Scientist: The starting design is a 79-residue minibinder against a glycoside hydrolase family 81 protein from Mycena.

Target, possibly a single domain: MRFSATLAVLASVVGFATAADNRLLYQLPSSETPVSFAVAFGNACASYAPALGAGLTFRYFQVQPGNFQGQNTETQAKIFCSFQDAAGVASLFTNEVATSVGATAL

Starting design: ESARLRREVENVMKAAKEVLANGGMAKNVTFRGKKVKVRAHSHGFALFLPKDSLVFLVAGLTYDQLRDLLQEIFDQMDQ

This is the structural model for those sequences.
């Protein structure tokens, strides 16, 4: 199903869909590779004591090397750390966890 | 929801259950035309995704929860 004029409308809808991307851009510590950082960030996220102490359950994390243009894949990453309550409502701890493992917000 | 989406979510769910049950073995599935490698992890299971993206998910997700998370992850990655 291809609609040239509809594709222009879908491009407008895609603009709205970008609001769902909650990943944040971080500079990796100089001592880390993207892989070693993903392990460090992931472990820190899943075990994040303030979230666990508040009764939240780990939901998921993501680390994708590079900025939002796909550049700087060795030194930057888009990251996300999420927990949920009993009702399934998400809470984000991305900044707190990233800082705890030495990454710098960009 | 399309029958292909349902089948692909169920395949990821099955792979996740298998890796958690058998420990240490990876399973490969397809989701939205991309290769997804699934492995057990101490916090649930890991998805190895295109462009070296790594995602960890909690074990025991319902079908609806897994479907929604997979769609969110892939929508973010297609940016």
């Amino acid at each position: 199903m291809r609609f040239s004029a509809t594709l222009a409308v879908l491009a407008s809808v895609v603009g709205f869909a970008t609001a769902a991307d909650n990943r944040l851009l971080y500079q990796l510590p100089s001592s880390e590779t993207p892989v070693s950082f993903a392990v460090a960030f992931g472990n820190a996220c899943a075990s994040y004591a303030p979230a666990l102490g508040a009764g939240l359950t780990f939901r998921y994390f993501q680390v994708q090397p590079g900025n939002f243009q796909g550049q700087n894949t060795e030194t930057q990453a888009k990251i996300f750390c999420s927990f949920q309550d009993a009702a399934g409502v998400a809470s984000l701890f991305t900044n707190e966890v990233a800082t705890s493992v030495g990454a710098t917000a960009l | 929801e399309s029958a292909r989406l349902r089948r692909e979510v169920e395949n990821v769910m099955k792979a996740a259950k298998e890796v958690l049950a058998n420990g240490g073995m990876a399973k490969n599935v397809t989701f939205r035309g991309k290769k997804v490698k699934v492995r057990a992890h101490s916090h649930g299971f890991a998805l190895f995704l295109p462009k070296d993206s790594l995602v960890f998910l909690v074990a025991g997700l319902t079908y609806d929860q897994l479907r929604d998370l997979l769609q969110e992850i892939f929508d973010q990655m297609d940016q």

How does the binder sit?

Colleague: All structures and outcomes here are predicted, not measured. The binder's fourth strand pairs with a target strand, L54 and F56 making backbone hydrogen bonds to target V63 and F61. Binder L57 joins L69, E72 and I73 of its second helix around target Y60. Each variant is compared with the template, the best design so far.

Scientist: Take S to T at position 53 and V to Y at position 58. Binder S53 hydrogen-bonds to target Q62 and touches Q64; loop residue V58 grazes target F58 and R59. Gain, loss, or wash?

Colleague: A large predicted gain, and this becomes the template. T53 touches both target glutamines and hydrogen-bonds to Q64. Y58 lies against target T57, F58 and R59, adding a backbone bond to R59 that may extend the pairing. Either mutation could be responsible.

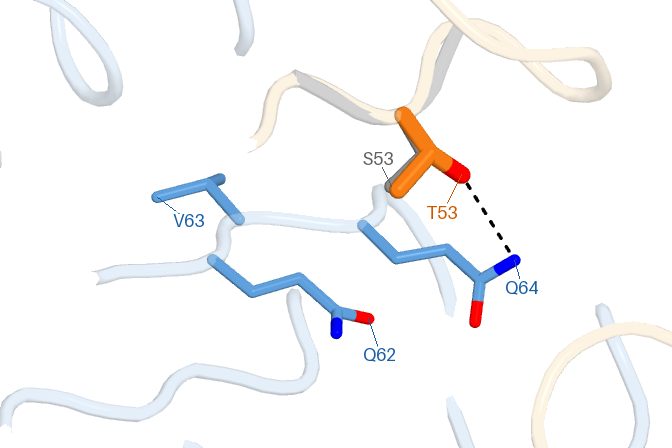
S to T at position 53, old side chain gray and new orange, with target Q62, V63 and Q64 in blue. Here and below, any dashes link polar atoms that lie close in one sampled model; some don't hold up in repeat predictions, and the text doesn't count them.

Scientist: Binder V55 and L57 touch target Y60, and V55 also Q62. True or false: V to W at position 55 with L to V at position 57 weakens binding.

Colleague: True, it is predicted to be far weaker. No reliable pose emerges, so crowding by tryptophan is only a guess.

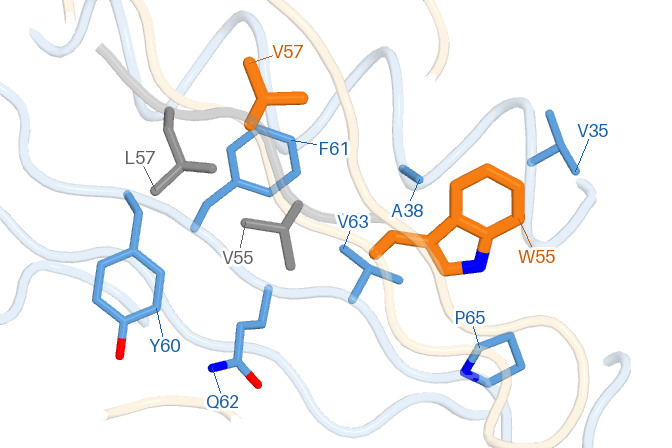
V to W at position 55 and L to V at position 57, near target Y60 and Q62.

Scientist: Binder D52 touches target P65, while T53 meets target Q62 and Q64. How do D to G at position 52 and T to A at position 53 affect the favorability of binding?

Colleague: It is predicted to go down. G52 only brushes the target, and A53 keeps its packing against target Q64 but loses the hydrogen bond. Both may be too small.

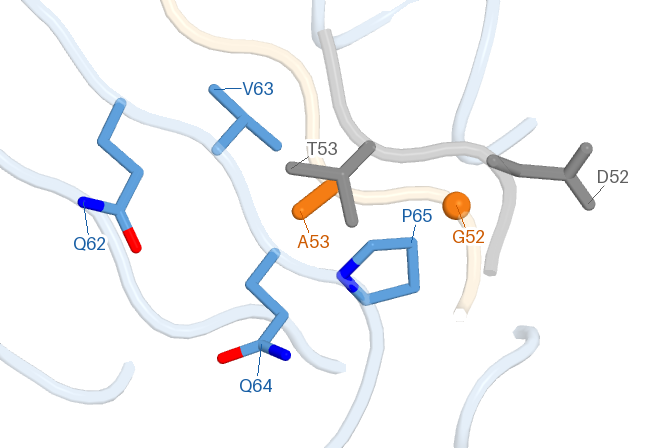
D to G at position 52 and T to A at position 53, near target Q64 and P65.

Scientist: Binder L57 rests on target Y60, and terminal Q79 grazes target D21 and R23. Would L to F at position 57 with Q to V at position 79 compromise the hold?

Colleague: Unlikely; it is expected to tighten greatly, and both carry forward. F57 stays on target Y60, while V79 finds no lasting partner. Aromatic packing is a plausible cause, though neither mutation is isolated.

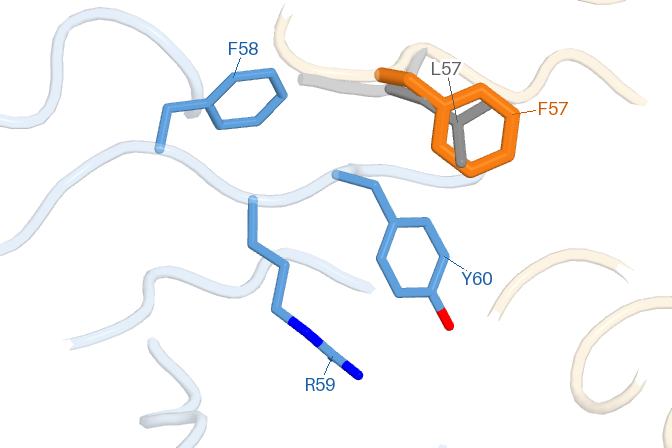
L to F at position 57, near target Y60.

Scientist: Binder V55 touches target Y60 and Q62; L69 touches target R59 and Y60. What do V to M at position 55 and L to I at position 69 do to the complex?

Colleague: They weaken it sharply in the prediction. M55 loses target Y60, while I69 keeps both partners. The fit around that ring may depend on side-chain shape.

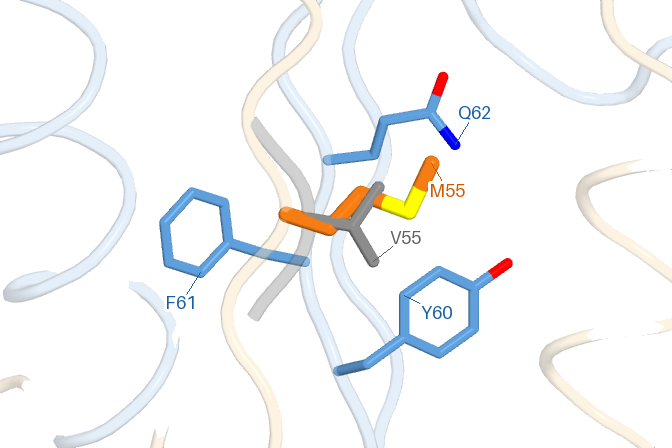
V to M at position 55, near target Y60 and Q62.

Scientist: Does T to S at position 53, reverting the residue against target Q62 and Q64, make association less stable?

Colleague: Yes, far less stable, as modelled. The hydrogen bond shifts from target Q64 to Q62, and binder Y58 loses target R59. Threonine's methyl group probably helps seat the strand.

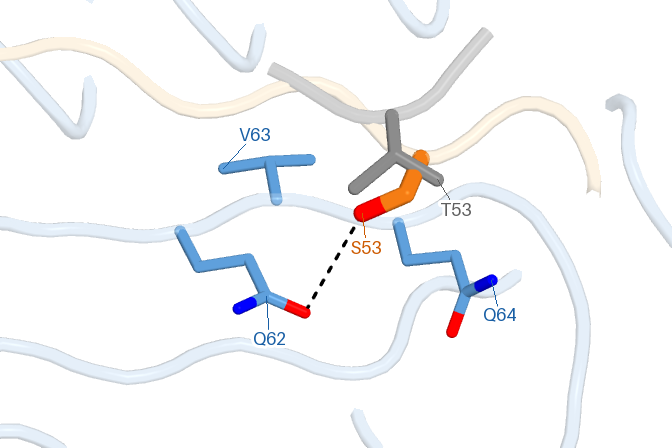
T to S at position 53, near target Q62 and Q64.

Scientist: On the binder's helix, Q65 hydrogen-bonds to target Q84 and D75 skims target A19. Q to Y at position 65 with D to M at position 75: gain, loss, or wash?

Colleague: A large predicted loss. M75 remains peripheral. Y65 touches target R59 and bonds to its backbone, while binder Y58 loses its bond there, suggesting that the tyrosines compete.

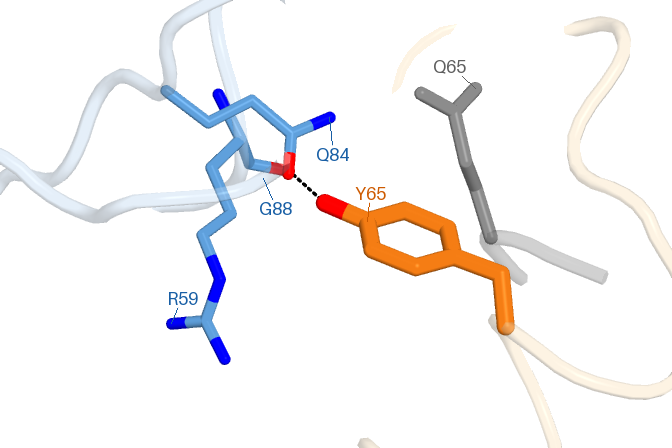
Q to Y at position 65, near target R59 and Q84.

Scientist: Binder Y58 covers target T57, F58 and R59. True or false: Y to E at position 58 weakens binding.

Colleague: True, predicted binding falls steeply. E58 touches only target F58, and the backbone bond disappears. This patch seems to prefer a broad ring to a negative charge, despite the arginine.

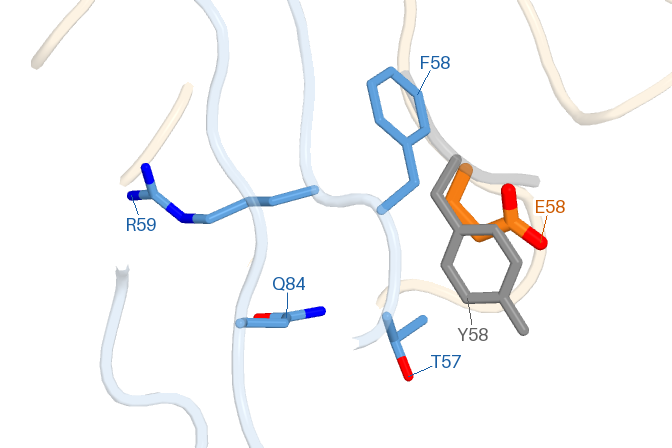
Y to E at position 58, near target T57, F58 and R59.

Scientist: Binder L54 leans on target F61 and pairs with V63. How does L to T at position 54 affect the favorability of binding?

Colleague: It is computed to drop a long way. The backbone bond survives, but contact with target F61 goes, probably because threonine is shorter and more polar.

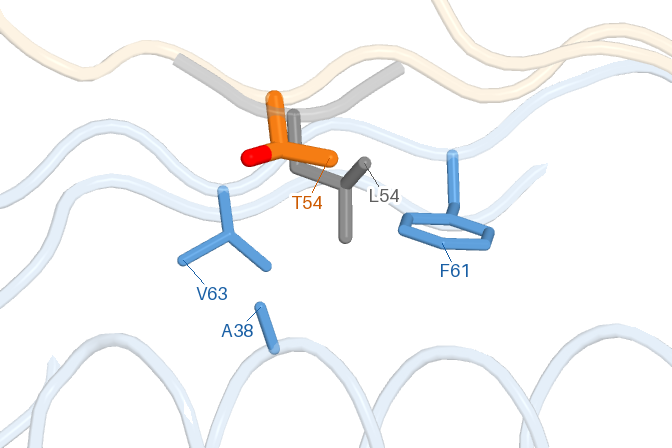
L to T at position 54, near target F61 and V63.

Scientist: Binder loop residue L61 just brushes target R59 and Q84. Would L to E at position 61 compromise the hold?

Colleague: Yes, severely, by the prediction. E61 only grazes target R59, which forms a salt bridge with binder E72 and loses binder Y58. The local contacts alone don't explain so large an effect.

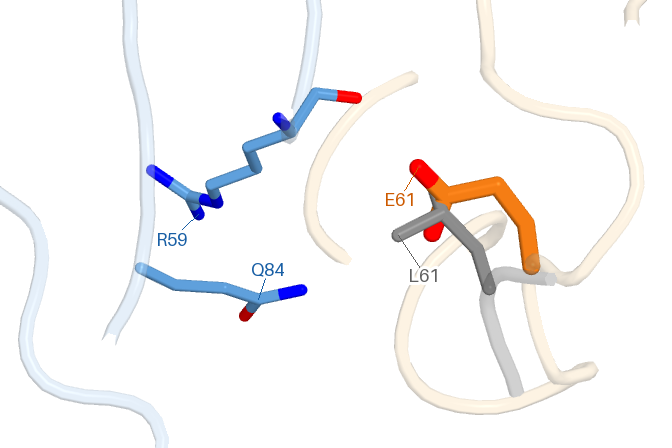
L to E at position 61, near target R59 and Q84.

Scientist: Binder Q76 hydrogen-bonds with target A20 and R23 and touches D21. What does Q to K at position 76 do to the complex?

Colleague: It is predicted to weaken it greatly. K76 still touches target D21, but both bonds vanish. A positive charge apparently doesn't compensate.

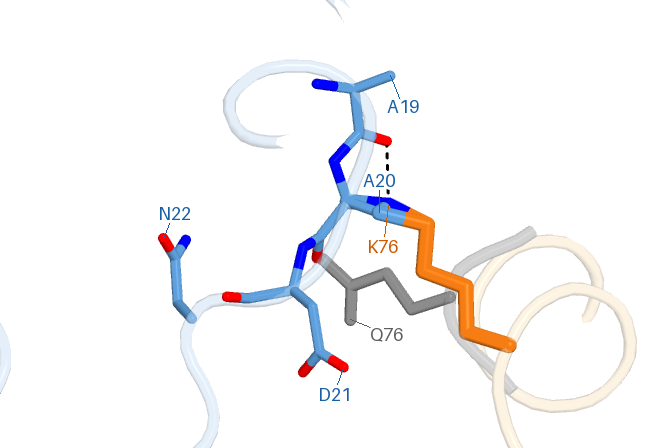
Q to K at position 76, near target A20 and D21.

Scientist: Binder V55 sits against target Y60 and Q62, and F56 against target F58 and F61. Do V to Y at position 55 and F to M at position 56 make association less stable?

Colleague: Yes, predicted stability is much lower. With no dependable pose, contacts can't tell us why.

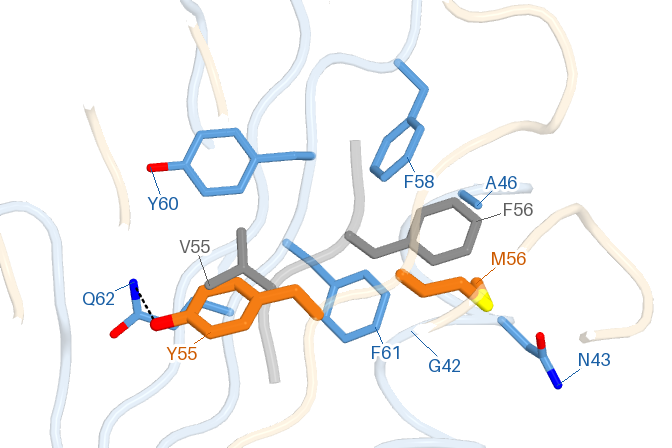
V to Y at position 55 and F to M at position 56, near target F58, Y60 and F61.

Scientist: Binder F57 touches target Y60, and Y58 spans target T57 to R59. F to S at position 57 with Y to F at position 58: gain, loss, or wash?

Colleague: A heavy predicted loss. S57 trades target Y60 for a bond to the R59 backbone, and binder F58 hardly reaches the target. The lost ring, the lost hydroxyl or both may matter.

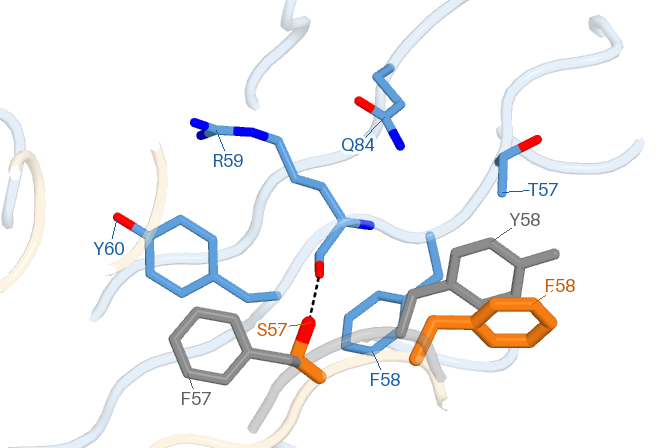
F to S at position 57 and Y to F at position 58, near target R59 and Y60.

Scientist: Binder F56 contacts target F58 and F61; E72 now only skims target R59 and Y60. True or false: F to D at position 56 with E to A at position 72 weakens binding.

Colleague: True, markedly so in the prediction. The pose is uncertain, but burying a charge between aromatic rings would plausibly be costly.

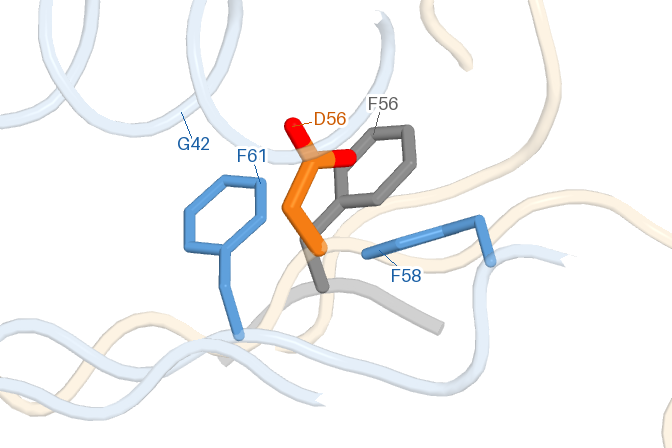
F to D at position 56, overlaid on the earlier design's pose, near target F58 and F61.

Scientist: Binder L69 and I73 touch target Y60, and L69 also R59. How do L to F at position 69 and I to M at position 73 affect the favorability of binding?

Colleague: It falls sharply, as computed. Both keep their partners, but binder Y58 leaves target T57 and R59 and bonds to the A46 backbone. Extra bulk may disturb the neighboring loop.

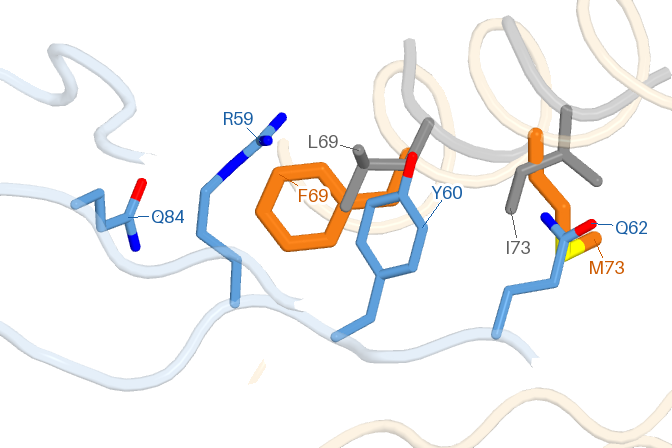
L to F at position 69 and I to M at position 73, near target R59 and Y60.

Scientist: Would F to V at position 56, removing the ring against target F58 and F61, compromise the hold?

Colleague: Unlikely; the predicted hold is far tighter, and this becomes the template. V56 keeps both contacts and the backbone bond. Binder H41 now reaches target F61, and H43 reaches target A46 and F58. Valine suits strands, and its smaller size may let that loop approach.

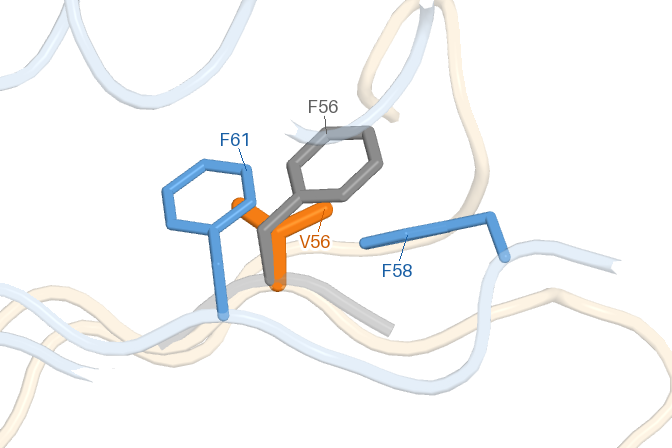
F to V at position 56, near target F58 and F61.

Scientist: Binder V55 and I73 share target Y60, with V55 also on Q62. What do V to L at position 55 and I to W at position 73 do to the complex?

Colleague: They are expected to weaken it. L55 keeps its partners, but W73 moves from target Y60 to Q62, which loses its bond to binder Q76. Tryptophan may be too large here.

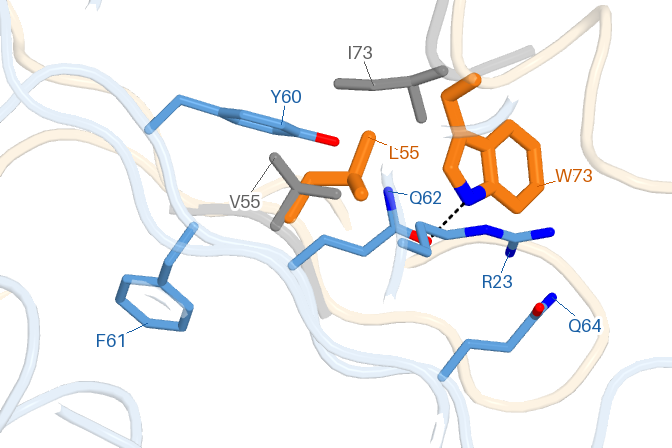
V to L at position 55 and I to W at position 73, near target Y60 and Q62.

Scientist: Binder H41 touches target F61, and Q76 engages target D21, R23 and Q62. Do H to L at position 41 and Q to Y at position 76 make association less stable?

Colleague: No, predicted stability is about the same, so the template stays. L41 has no persistent contact and Y76 rests on target A20. Binder M77 takes over target D21 and R23, perhaps offsetting the losses.

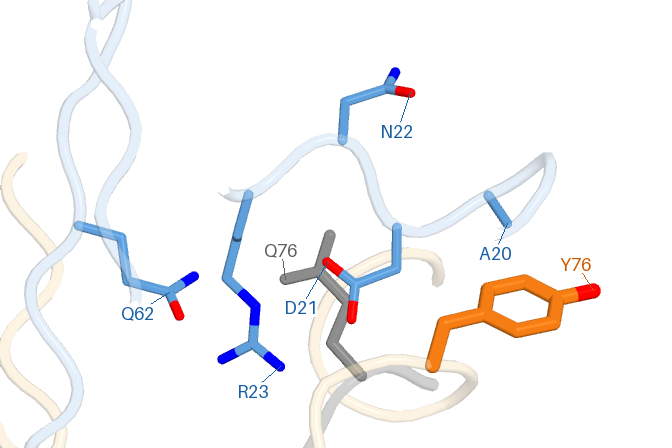
Q to Y at position 76, near target A20, D21 and R23.

Scientist: Which design ranks highest?

Colleague: The one carrying T53, V56, F57, Y58 and V79, predicted to bind far better than the start: ESARLRREVENVMKAAKEVLANGGMAKNVTFRGKKVKVRAHSHGFALFLPKDTLVVFYAGLTYDQLRDLLQEIFDQMDV

Its modelled interface is confident, and V79 now touches target F68 and bonds through its backbone to Q64.

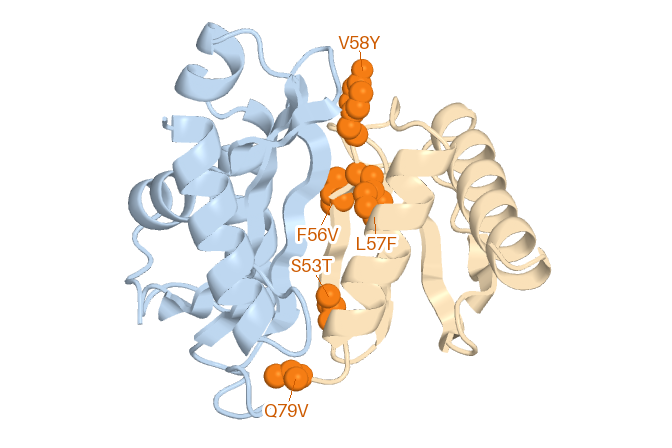
The final complex, target pale blue and binder pale orange, with side chains changed from the start as orange spheres.

Scientist: So what does this target want from a binder?

Colleague: The predictions favor backbone pairing with target R59, F61 and V63. Along that stretch of the binder, they favor threonine at 53 for the target's glutamines, leucine at 54 against target F61, compact valines at 55 and 56, phenylalanine at 57 on target Y60, and tyrosine at 58 across target T57 to R59. Aliphatic binder L69 and I73 complete the packing around target Y60.

They disfavor shrinking binder positions 53 or 54, glutamate at 58 or 61, and lysine at 76. Larger side chains at 55, 65, 69 and 73 also look unfavorable, though that evidence comes only from paired mutations.